# Mutating a minibinder against a DUF4402 domain protein

The target is a DUF4402 domain-containing protein from a Sphingomonadales bacterium.

Target sequence: MKAFTKRALLIGAYCSASFAMAGAAHADTQTANGEATIVGAITLTPVDPLRFGRFASNGTGNTAVEVYVDGTVGCSGASLCGGGTTSAASFDVTASPNMAMTISTPGNFFLYDGPNSVEIGNIVFFGTNVTQVSYNNSSAVSDASGDLHFKMRAALWMLAGTPGGNFTGTFPVSVEYQ

Starting binder sequence: DERERRQIERMLQFLLSFMKEAIEAAEEIEEDERDGDDEGAEKNRRELMRLLRMMMEMIEQLRERQQRQ

A model of the two together, with the target as the first chain:
């Protein structure tokens, strides 16, 4: 890409020389303002993982499990709901104080047990000074200490006939200044 | 944009399945009420409302995806 930059610079110099022949009486110098905002690095630390707990299909249809920000779950199409440990995902952020930020995920994702999968969707972020913009996307403001704490609730969708097992996986979450 | 289309398609597949479950829950409420089973009817009513709320959220997400296109 350095060759691209050299050609762009050469074209610019050629155009400047052409205008220089127009006349000296048009030269002017002005002052302009410059501004910059310097912000601290963002750290994002996962705290609680996203846990849907232990559940069983009722055998006839698809299954949904919702995990709420209080860590409880609601199920549809399940004969056992809320077993084991359940939690919304939670995160700690450090950043510059009182700064607007965006919390986001790319979209739905999957948890796996070998070749078998379940889909995770309806992703929403919650927290103090967190406002939903859309699914997978929220606005937030760090506090006066530069801290932000938020949770993620989601729904799990399992197709009928999915074998029982232990479904795990990872998902990306991003926080950035606005 | 093929990933976005497949995701929408999967959500519609689940949505249709959950509509069938909602209809079954409504039928069970009618049966419980005919049998005088007030506890069963109330349990099935709570299940129905949870399912409908989840389906409404899925529809809202689908609408958001269409508005971004």
């Amino acid at each position: 890409m350095k060759a691209f930059t050299k050609r762009a610079l050469l074209i610019g110099a050629y155009c400047s020389a052409s205008f220089a022949m127009a006349g000296a009486a048009h030269a002017d110098t002005q002052t302009a303002n410059g501004e910059a905002t310097i912000v601290g690095a963002i750290t994002l630390t996962p705290v609680d993982p996203l846990r849907f707990g232990r559940f069983a299909s009722n055998g006839t249809g698809n299954t949904a499990v919702e995990v709420y920000v209080d860590g409880t779950v609601g199920c549809s199409g399940a004969s056992l709901c809320g077993g084991g440990t359940t939690s919304a995902a939670s995160f700690d952020v450090t950043a510059s104080p009182n700064m607007a930020m965006t919390i986001s995920t790319p979209g739905n994702f999957f948890l796996y047990d070998g070749p078998n999968s379940v889909e995770i969707g309806n992703i929403v972020f919650f927290g103090t000074n967190v406002t939903q913009v859309s699914y997978n996307n929220s606005s937030a403001v760090s506090d006066a200490s530069g801290d932000l704490h938020f949770k993620m609730r989601a729904a799990l969708w399992m197709l009928a006939g999915t074998p029982g097992g232990n479904f795990t996986g990872t998902f990306p979450v991003s926080v950035e200044y606005q | 944009d093929e990933r976005e289309r497949r995701q929408i398609e999967r959500m519609l597949q689940f949505l249709l399945s959950f509509m069938k479950e909602a209809i079954e829950a409504a039928e069970e409420i009618e049966e419980d009420e005919r049998d005088g089973d007030d506890e069963g009817a109330e349990k099935n009513r709570r299940e129905l409302m949870r399912l409908l709320r989840m389906m409404m959220e899925m529809i809202e997400q689908l609408r958001e995806r269409q508005q971004r296109q």

All structures and outcomes here were predicted computationally, and none was tested in an experiment.

## Phe14 to Met

Phe14, on the binder's first helix, rested against the target's Trp157 and Leu159. Changing it to Met was computed to be unfavorable, so the starting design remained the running best. The variant could not be placed reliably on the target, perhaps because a flexible chain covers this greasy patch less well than a ring.

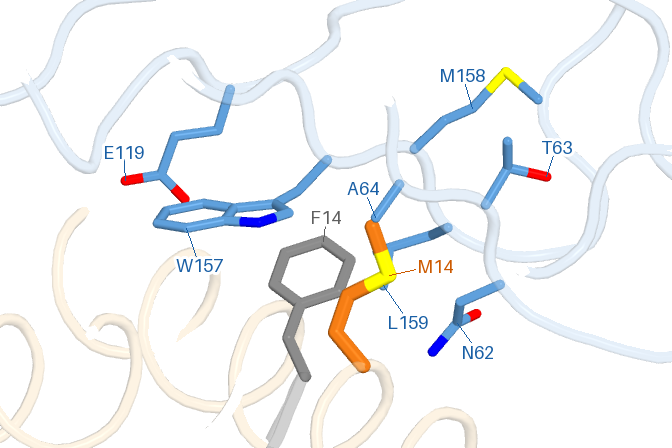
Phe14 to Met near the target's Trp157 and Leu159, with the old side chain gray, the new one orange and target residues blue. Dashes in these pictures mark polar contacts in a single prediction; the description keeps to bonds found in a majority of the models.

## Gln13 to Leu

Next door, the binder's Gln13 had no consistent contact with the target. Leu was inferior by the score and was dropped. The predicted binding mode became uncertain, which the contacts do not explain.

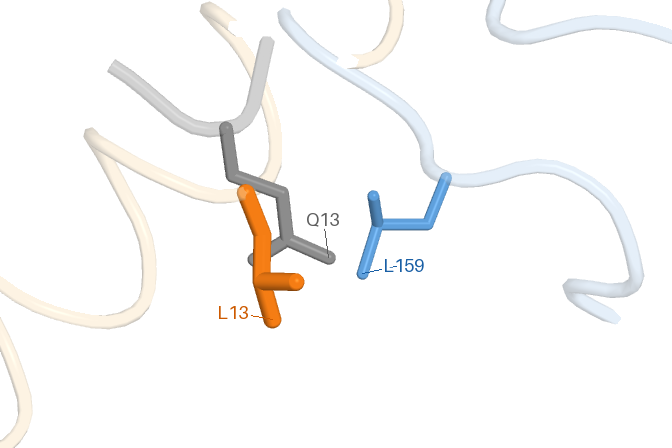
Gln13 to Leu, with the target's Leu159.

## Glu21 to Gln

Farther along the first helix, Glu21 only grazed the target's loop residues Gly61 and Asn62. The mutation to Gln was computed to be highly favorable and gave a new running best. Gln21 hydrogen-bonded to the backbone of Asn62. An amide can donate a hydrogen bond where a charged carboxylate cannot, which probably suited this loop.

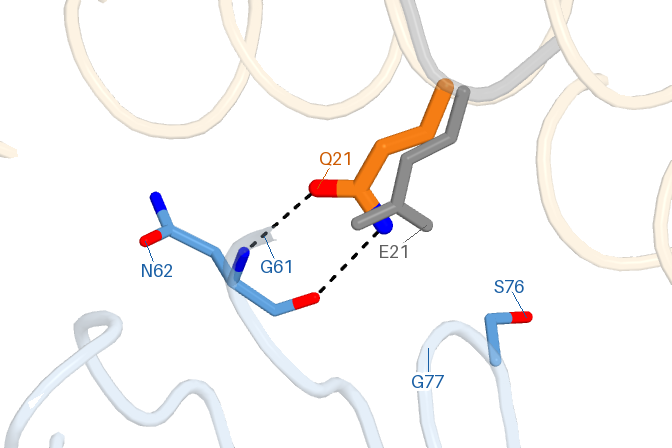
Glu21 to Gln, with the target's Gly61 and Asn62.

## Glu57 to His

Glu57, on the binder's second helix, formed a salt bridge with the target's Arg153 and leaned on Tyr135, while sitting near the like-charged Glu66. His proved far inferior by the score and was discarded. It hydrogen-bonded to Tyr135, but the salt bridge vanished and the binder's Met54 shifted its contacts. Pairing with Arg153 apparently mattered more than escaping Glu66.

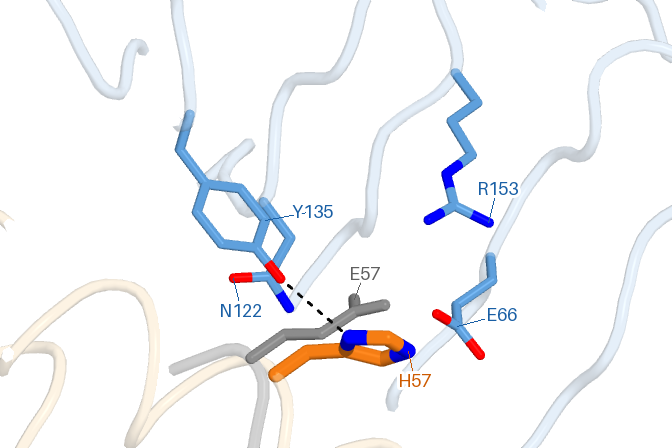
Glu57 to His, with the target's Glu66, Tyr135 and Arg153.

## Arg50 to Ala

Also on the second helix, Arg50 lay against the target's Gly74 and hydrogen-bonded to the backbone of Cys75. Trimming it to Ala was computed to be unfavorable, so Arg stayed. Ala50 only brushed Cys75 and Ser76, and contacts farther along the helix rearranged. Reaching this strand likely takes a longer side chain that can donate a hydrogen bond.

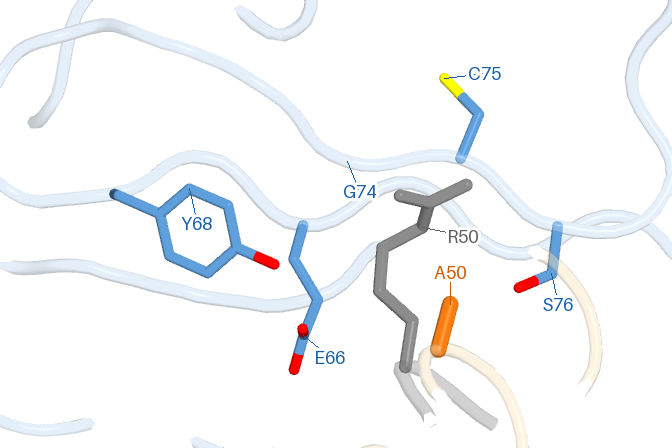
Arg50 to Ala, with the target's Gly74, Cys75 and Ser76.

## Gln7 to Glu

Early in the first helix, Gln7 touched the target's Asn108. The Glu variant was superior by the score and became the running best, keeping Gln21. Glu7 held that contact and added hydrogen bonds to Asn108's backbone and side chain, while the binder's Arg10 settled against the target's Glu119. A carboxylate is a good acceptor, plausibly a match for this loop's donors.

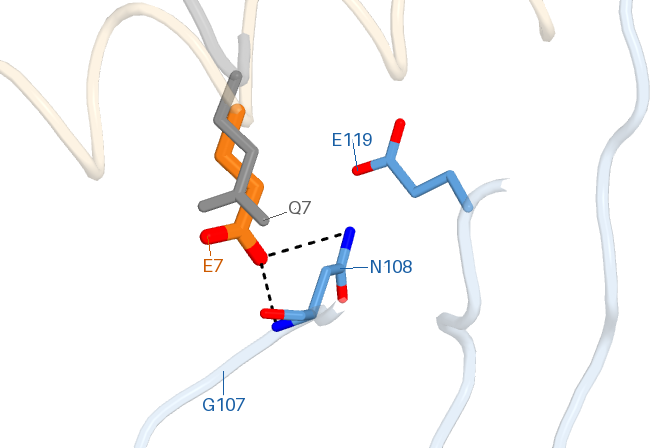
Gln7 to Glu, with the target's Gly107, Asn108 and Glu119.

## Phe18 to Tyr

The binder's Phe18 nestled among the target's Asn62, Thr63, Ala64 and Trp157. Tyr was computed to be strongly unfavorable and was rejected. No dependable binding mode emerged. Tyr adds only a hydroxyl, so the site may lack room or a partner for a polar tip.

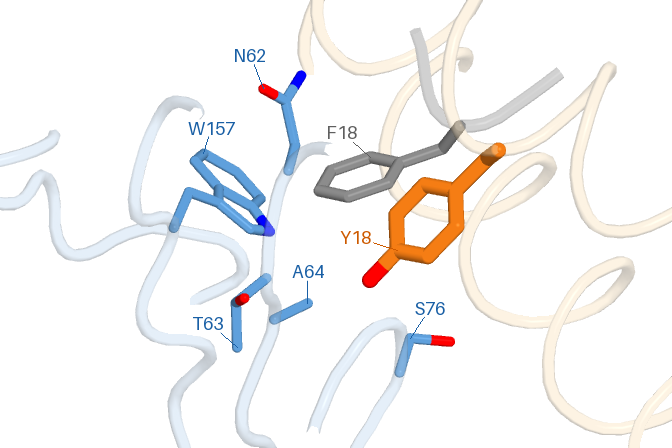
Phe18 to Tyr, with the target's Asn62, Thr63, Ala64 and Trp157.

## Phe14 to Trp

In the running best, Phe14 contacted the target's Asn62, Trp157 and Leu159. Its mutation to Trp was computed to be favorable, and it joined Glu7 and Gln21 in a new running best. Trp14 kept those partners, reached Met158 and hydrogen-bonded to Glu119. Taken with the Met result, this suggests that the patch rewards a broad aromatic face, with the indole NH offering a polar anchor.

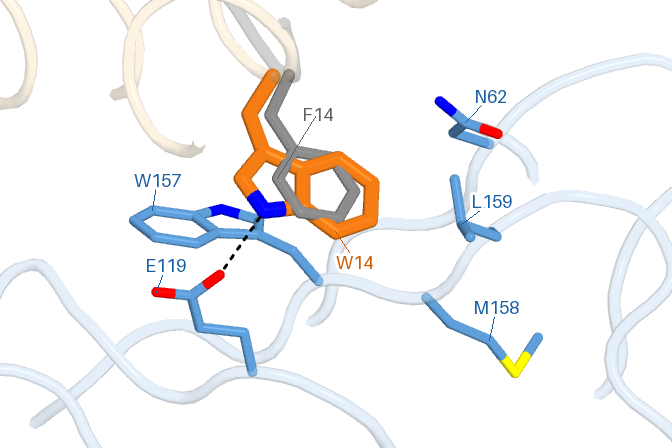
Phe14 to Trp, with the target's Asn62, Glu119, Trp157, Met158 and Leu159.

## Glu64 to Ser

Late in the second helix, Glu64 lay against the target's Ser134 and Tyr135, hydrogen-bonding to the latter's backbone. Ser was about level by the score and was not adopted. It made no lasting contact with the target, so these peripheral interactions seemed to contribute little.

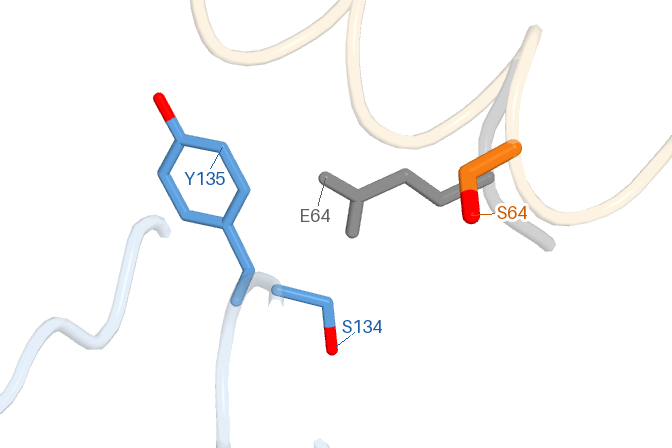
Glu64 to Ser, with the target's Ser134 and Tyr135.

## Phe18 to Met

Met replaced the binder's Phe18, whose ring sat between the target's Asn62 to Ala64 stretch and Trp157. By the score, this variant was far inferior, and Phe stayed. Its position on the target was uncertain. Met is nonpolar but flexible, and may not fill the space as a flat ring does.

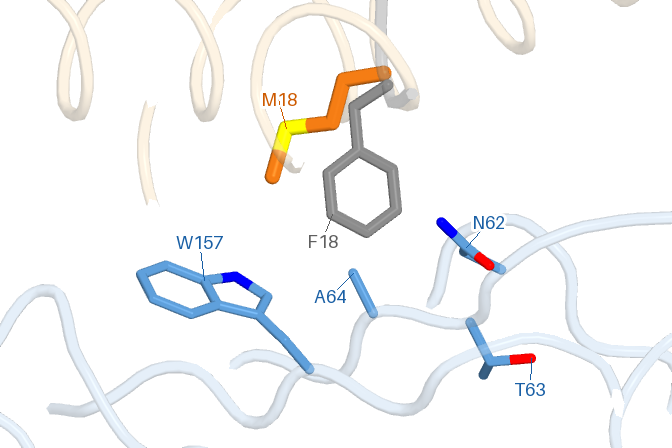
Phe18 to Met, with the target's Asn62, Thr63, Ala64 and Trp157.

## Glu47 to Met

Glu47, on the second helix, touched the target's Ser76 and hydrogen-bonded to the backbone of Gly77. Met was computed to be roughly neutral, leaving the running best unchanged. It retained the Ser76 contact without the hydrogen bond, suggesting that this position did not depend on being polar.

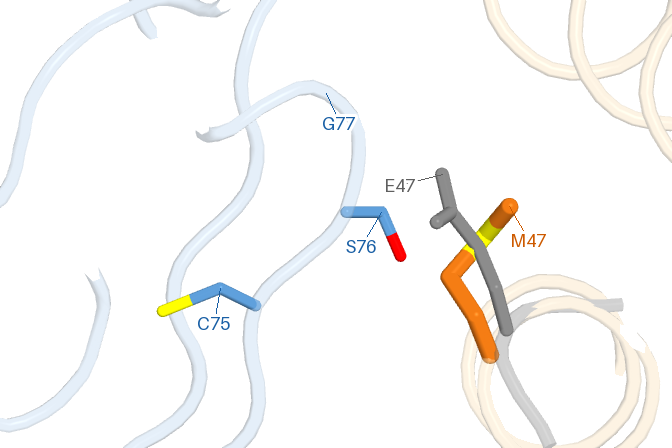
Glu47 to Met, with the target's Ser76 and Gly77.

## Phe18 to Leu

Here the binder's Phe18 ring, seated against the target's Asn62, Thr63, Ala64 and Trp157, gave way to branched Leu. The mutation was computed to be very unfavorable and was set aside. Again, the binder found no convincing placement. Since Tyr, Met and Leu all fared badly, the site seemed to need Phe's particular shape and nonpolar edge.

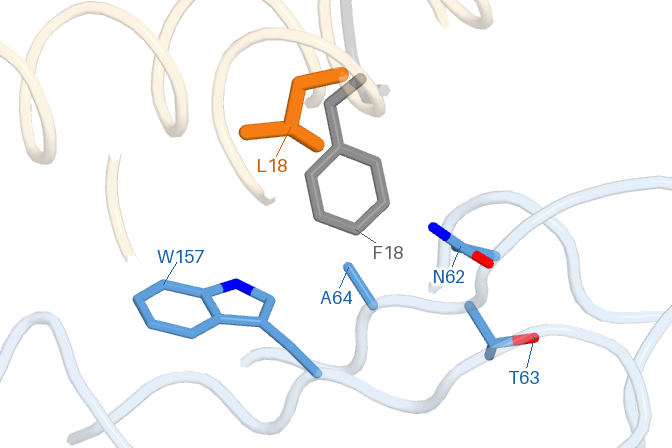
Phe18 to Leu, overlaid on the earlier design's pose, with the target's Asn62, Thr63, Ala64 and Trp157.

## Met54 to Phe

On the second helix, Met54 contacted the target's Ala64, Glu66 and Trp157, and its own backbone hydrogen-bonded to Asn122. Phe came out far inferior by the score and was not kept. It still touched Ala64 and Glu66 but lost Trp157 and the hydrogen bond. A rigid ring may fit poorly where Met can bend.

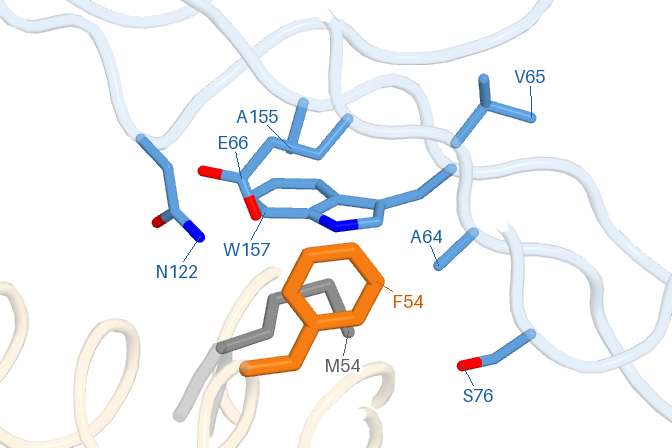
Met54 to Phe, with the target's Ala64, Glu66, Asn122 and Trp157.

## Gln61 to Met

The binder's Gln61 hydrogen-bonded to the target's Asn122 and rested on Tyr135. Met left the score essentially unchanged, so Gln remained. Met61 kept only the Tyr135 contact, while the binder's Arg50 and Arg65 gained contacts with the target's Cys75 and Asn136, respectively. The lost hydrogen bond was either minor or offset by these gains.

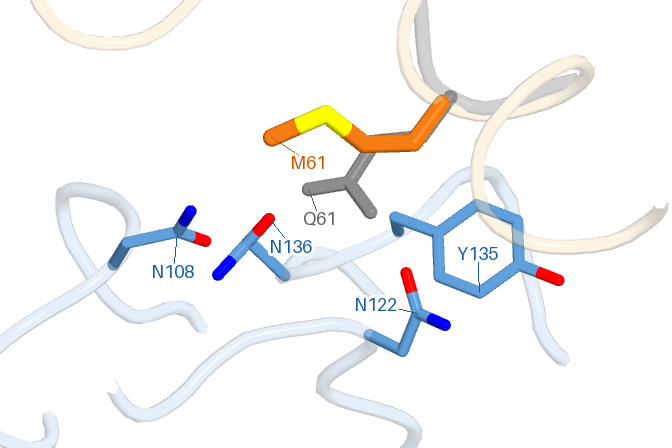
Gln61 to Met, with the target's Asn122, Tyr135 and Asn136.

## Arg65 to Lys

Near the binder's C-terminus, Arg65 skimmed the target's Asn108 and Asn136. Lys was computed to make little difference and was not carried forward. It had no persistent target contact, but it preserved the charge, and there was probably little to lose.

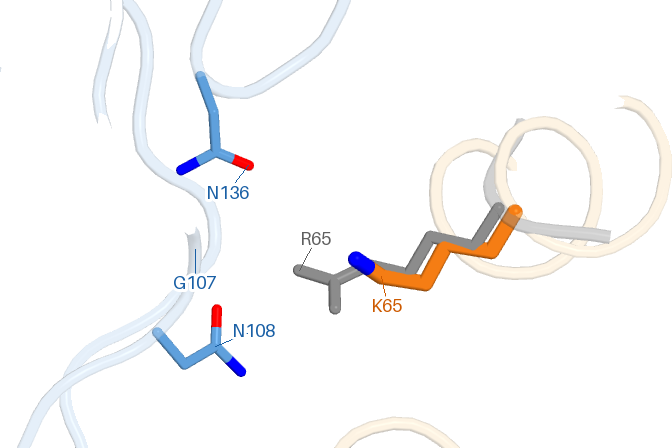
Arg65 to Lys, with the target's Asn108 and Asn136.

## Met54 to Arg

Arg took the place of the binder's Met54, which lay against the target's Ala64, Glu66 and Trp157. This was computed to be highly unfavorable, and Met stayed. The variant had no well-defined binding mode, despite the prospect of pairing with Glu66. Alongside Phe, it pointed to a snug site that takes neither a bulky ring nor a long, charged chain.

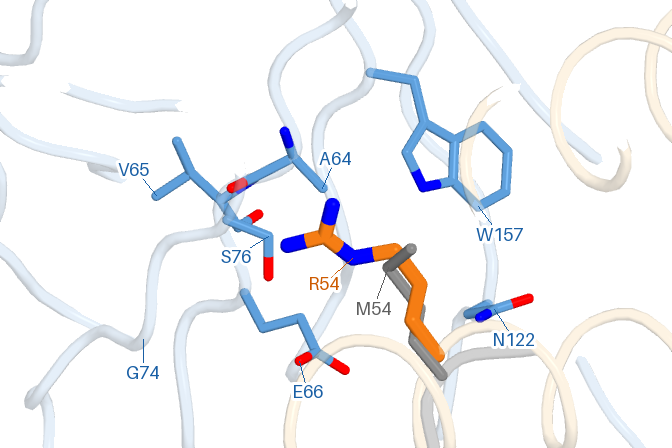
Met54 to Arg, overlaid on the earlier design's pose, with the target's Ala64, Glu66 and Trp157.

## Gln61 to Glu

The binder's Gln61, in contact with the target's Asn122 and Tyr135, was changed to its acidic counterpart. The variant was comparable by the score, and the running best stood. Glu61 kept Tyr135 and hydrogen-bonded to Asn122 and Asn136, but the binder's Met54 and Glu57 shed contacts, so gains and losses may have cancelled. Met54 lost the same partners as in the Phe variant, suggesting that those losses alone did not explain Phe's result.

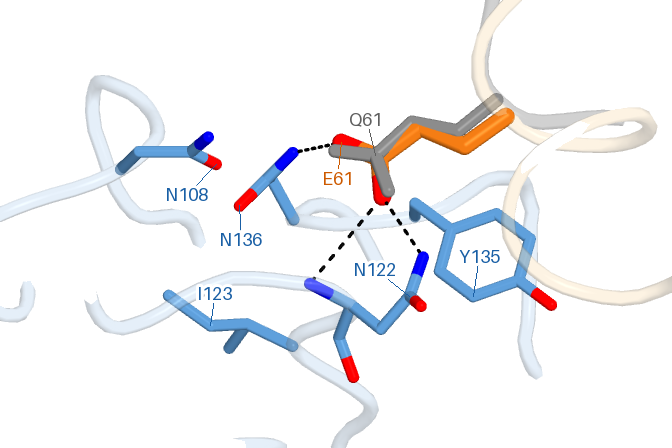
Gln61 to Glu, with the target's Asn122, Tyr135 and Asn136.

## The best design and what the target favors

The best design combined Gln7 to Glu, Phe14 to Trp and Glu21 to Gln. It was far superior to the start by the score, and its interface was predicted with confidence.

Final binder sequence: DERERREIERMLQWLLSFMKQAIEAAEEIEEDERDGDDEGAEKNRRELMRLLRMMMEMIEQLRERQQRQ

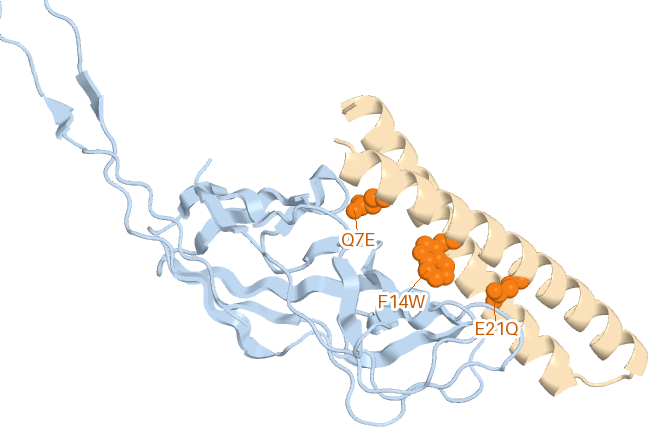
The final complex, with the target pale blue, the binder pale orange and the mutated side chains as orange spheres.

The predictions favor a nonpolar core around the target's Trp157: Trp at binder position 14, Phe at 18 and flexible Met at 54. The binder's Met11 and Met58 also touched Trp157 but were not varied.

Around that core, they favor polar groups with specific partners: an amide at 21 for the target's Asn62 backbone, Glu at 7 for Asn108, Glu at 57 for Arg153 and Arg at 50 for the Cys75 backbone. The binder's Arg10 paired with the target's Glu119, though its importance went untested. Binder positions 47, 61, 64 and 65 tolerated the substitutions tried, without gain.

The predictions argue against Met at 14, Tyr, Met or Leu at 18, Phe or Arg at 54, and giving up the salt bridge at 57 or the reach of Arg50. They also disfavor Leu at 13, a reminder that a position without steady target contacts is not necessarily free to change.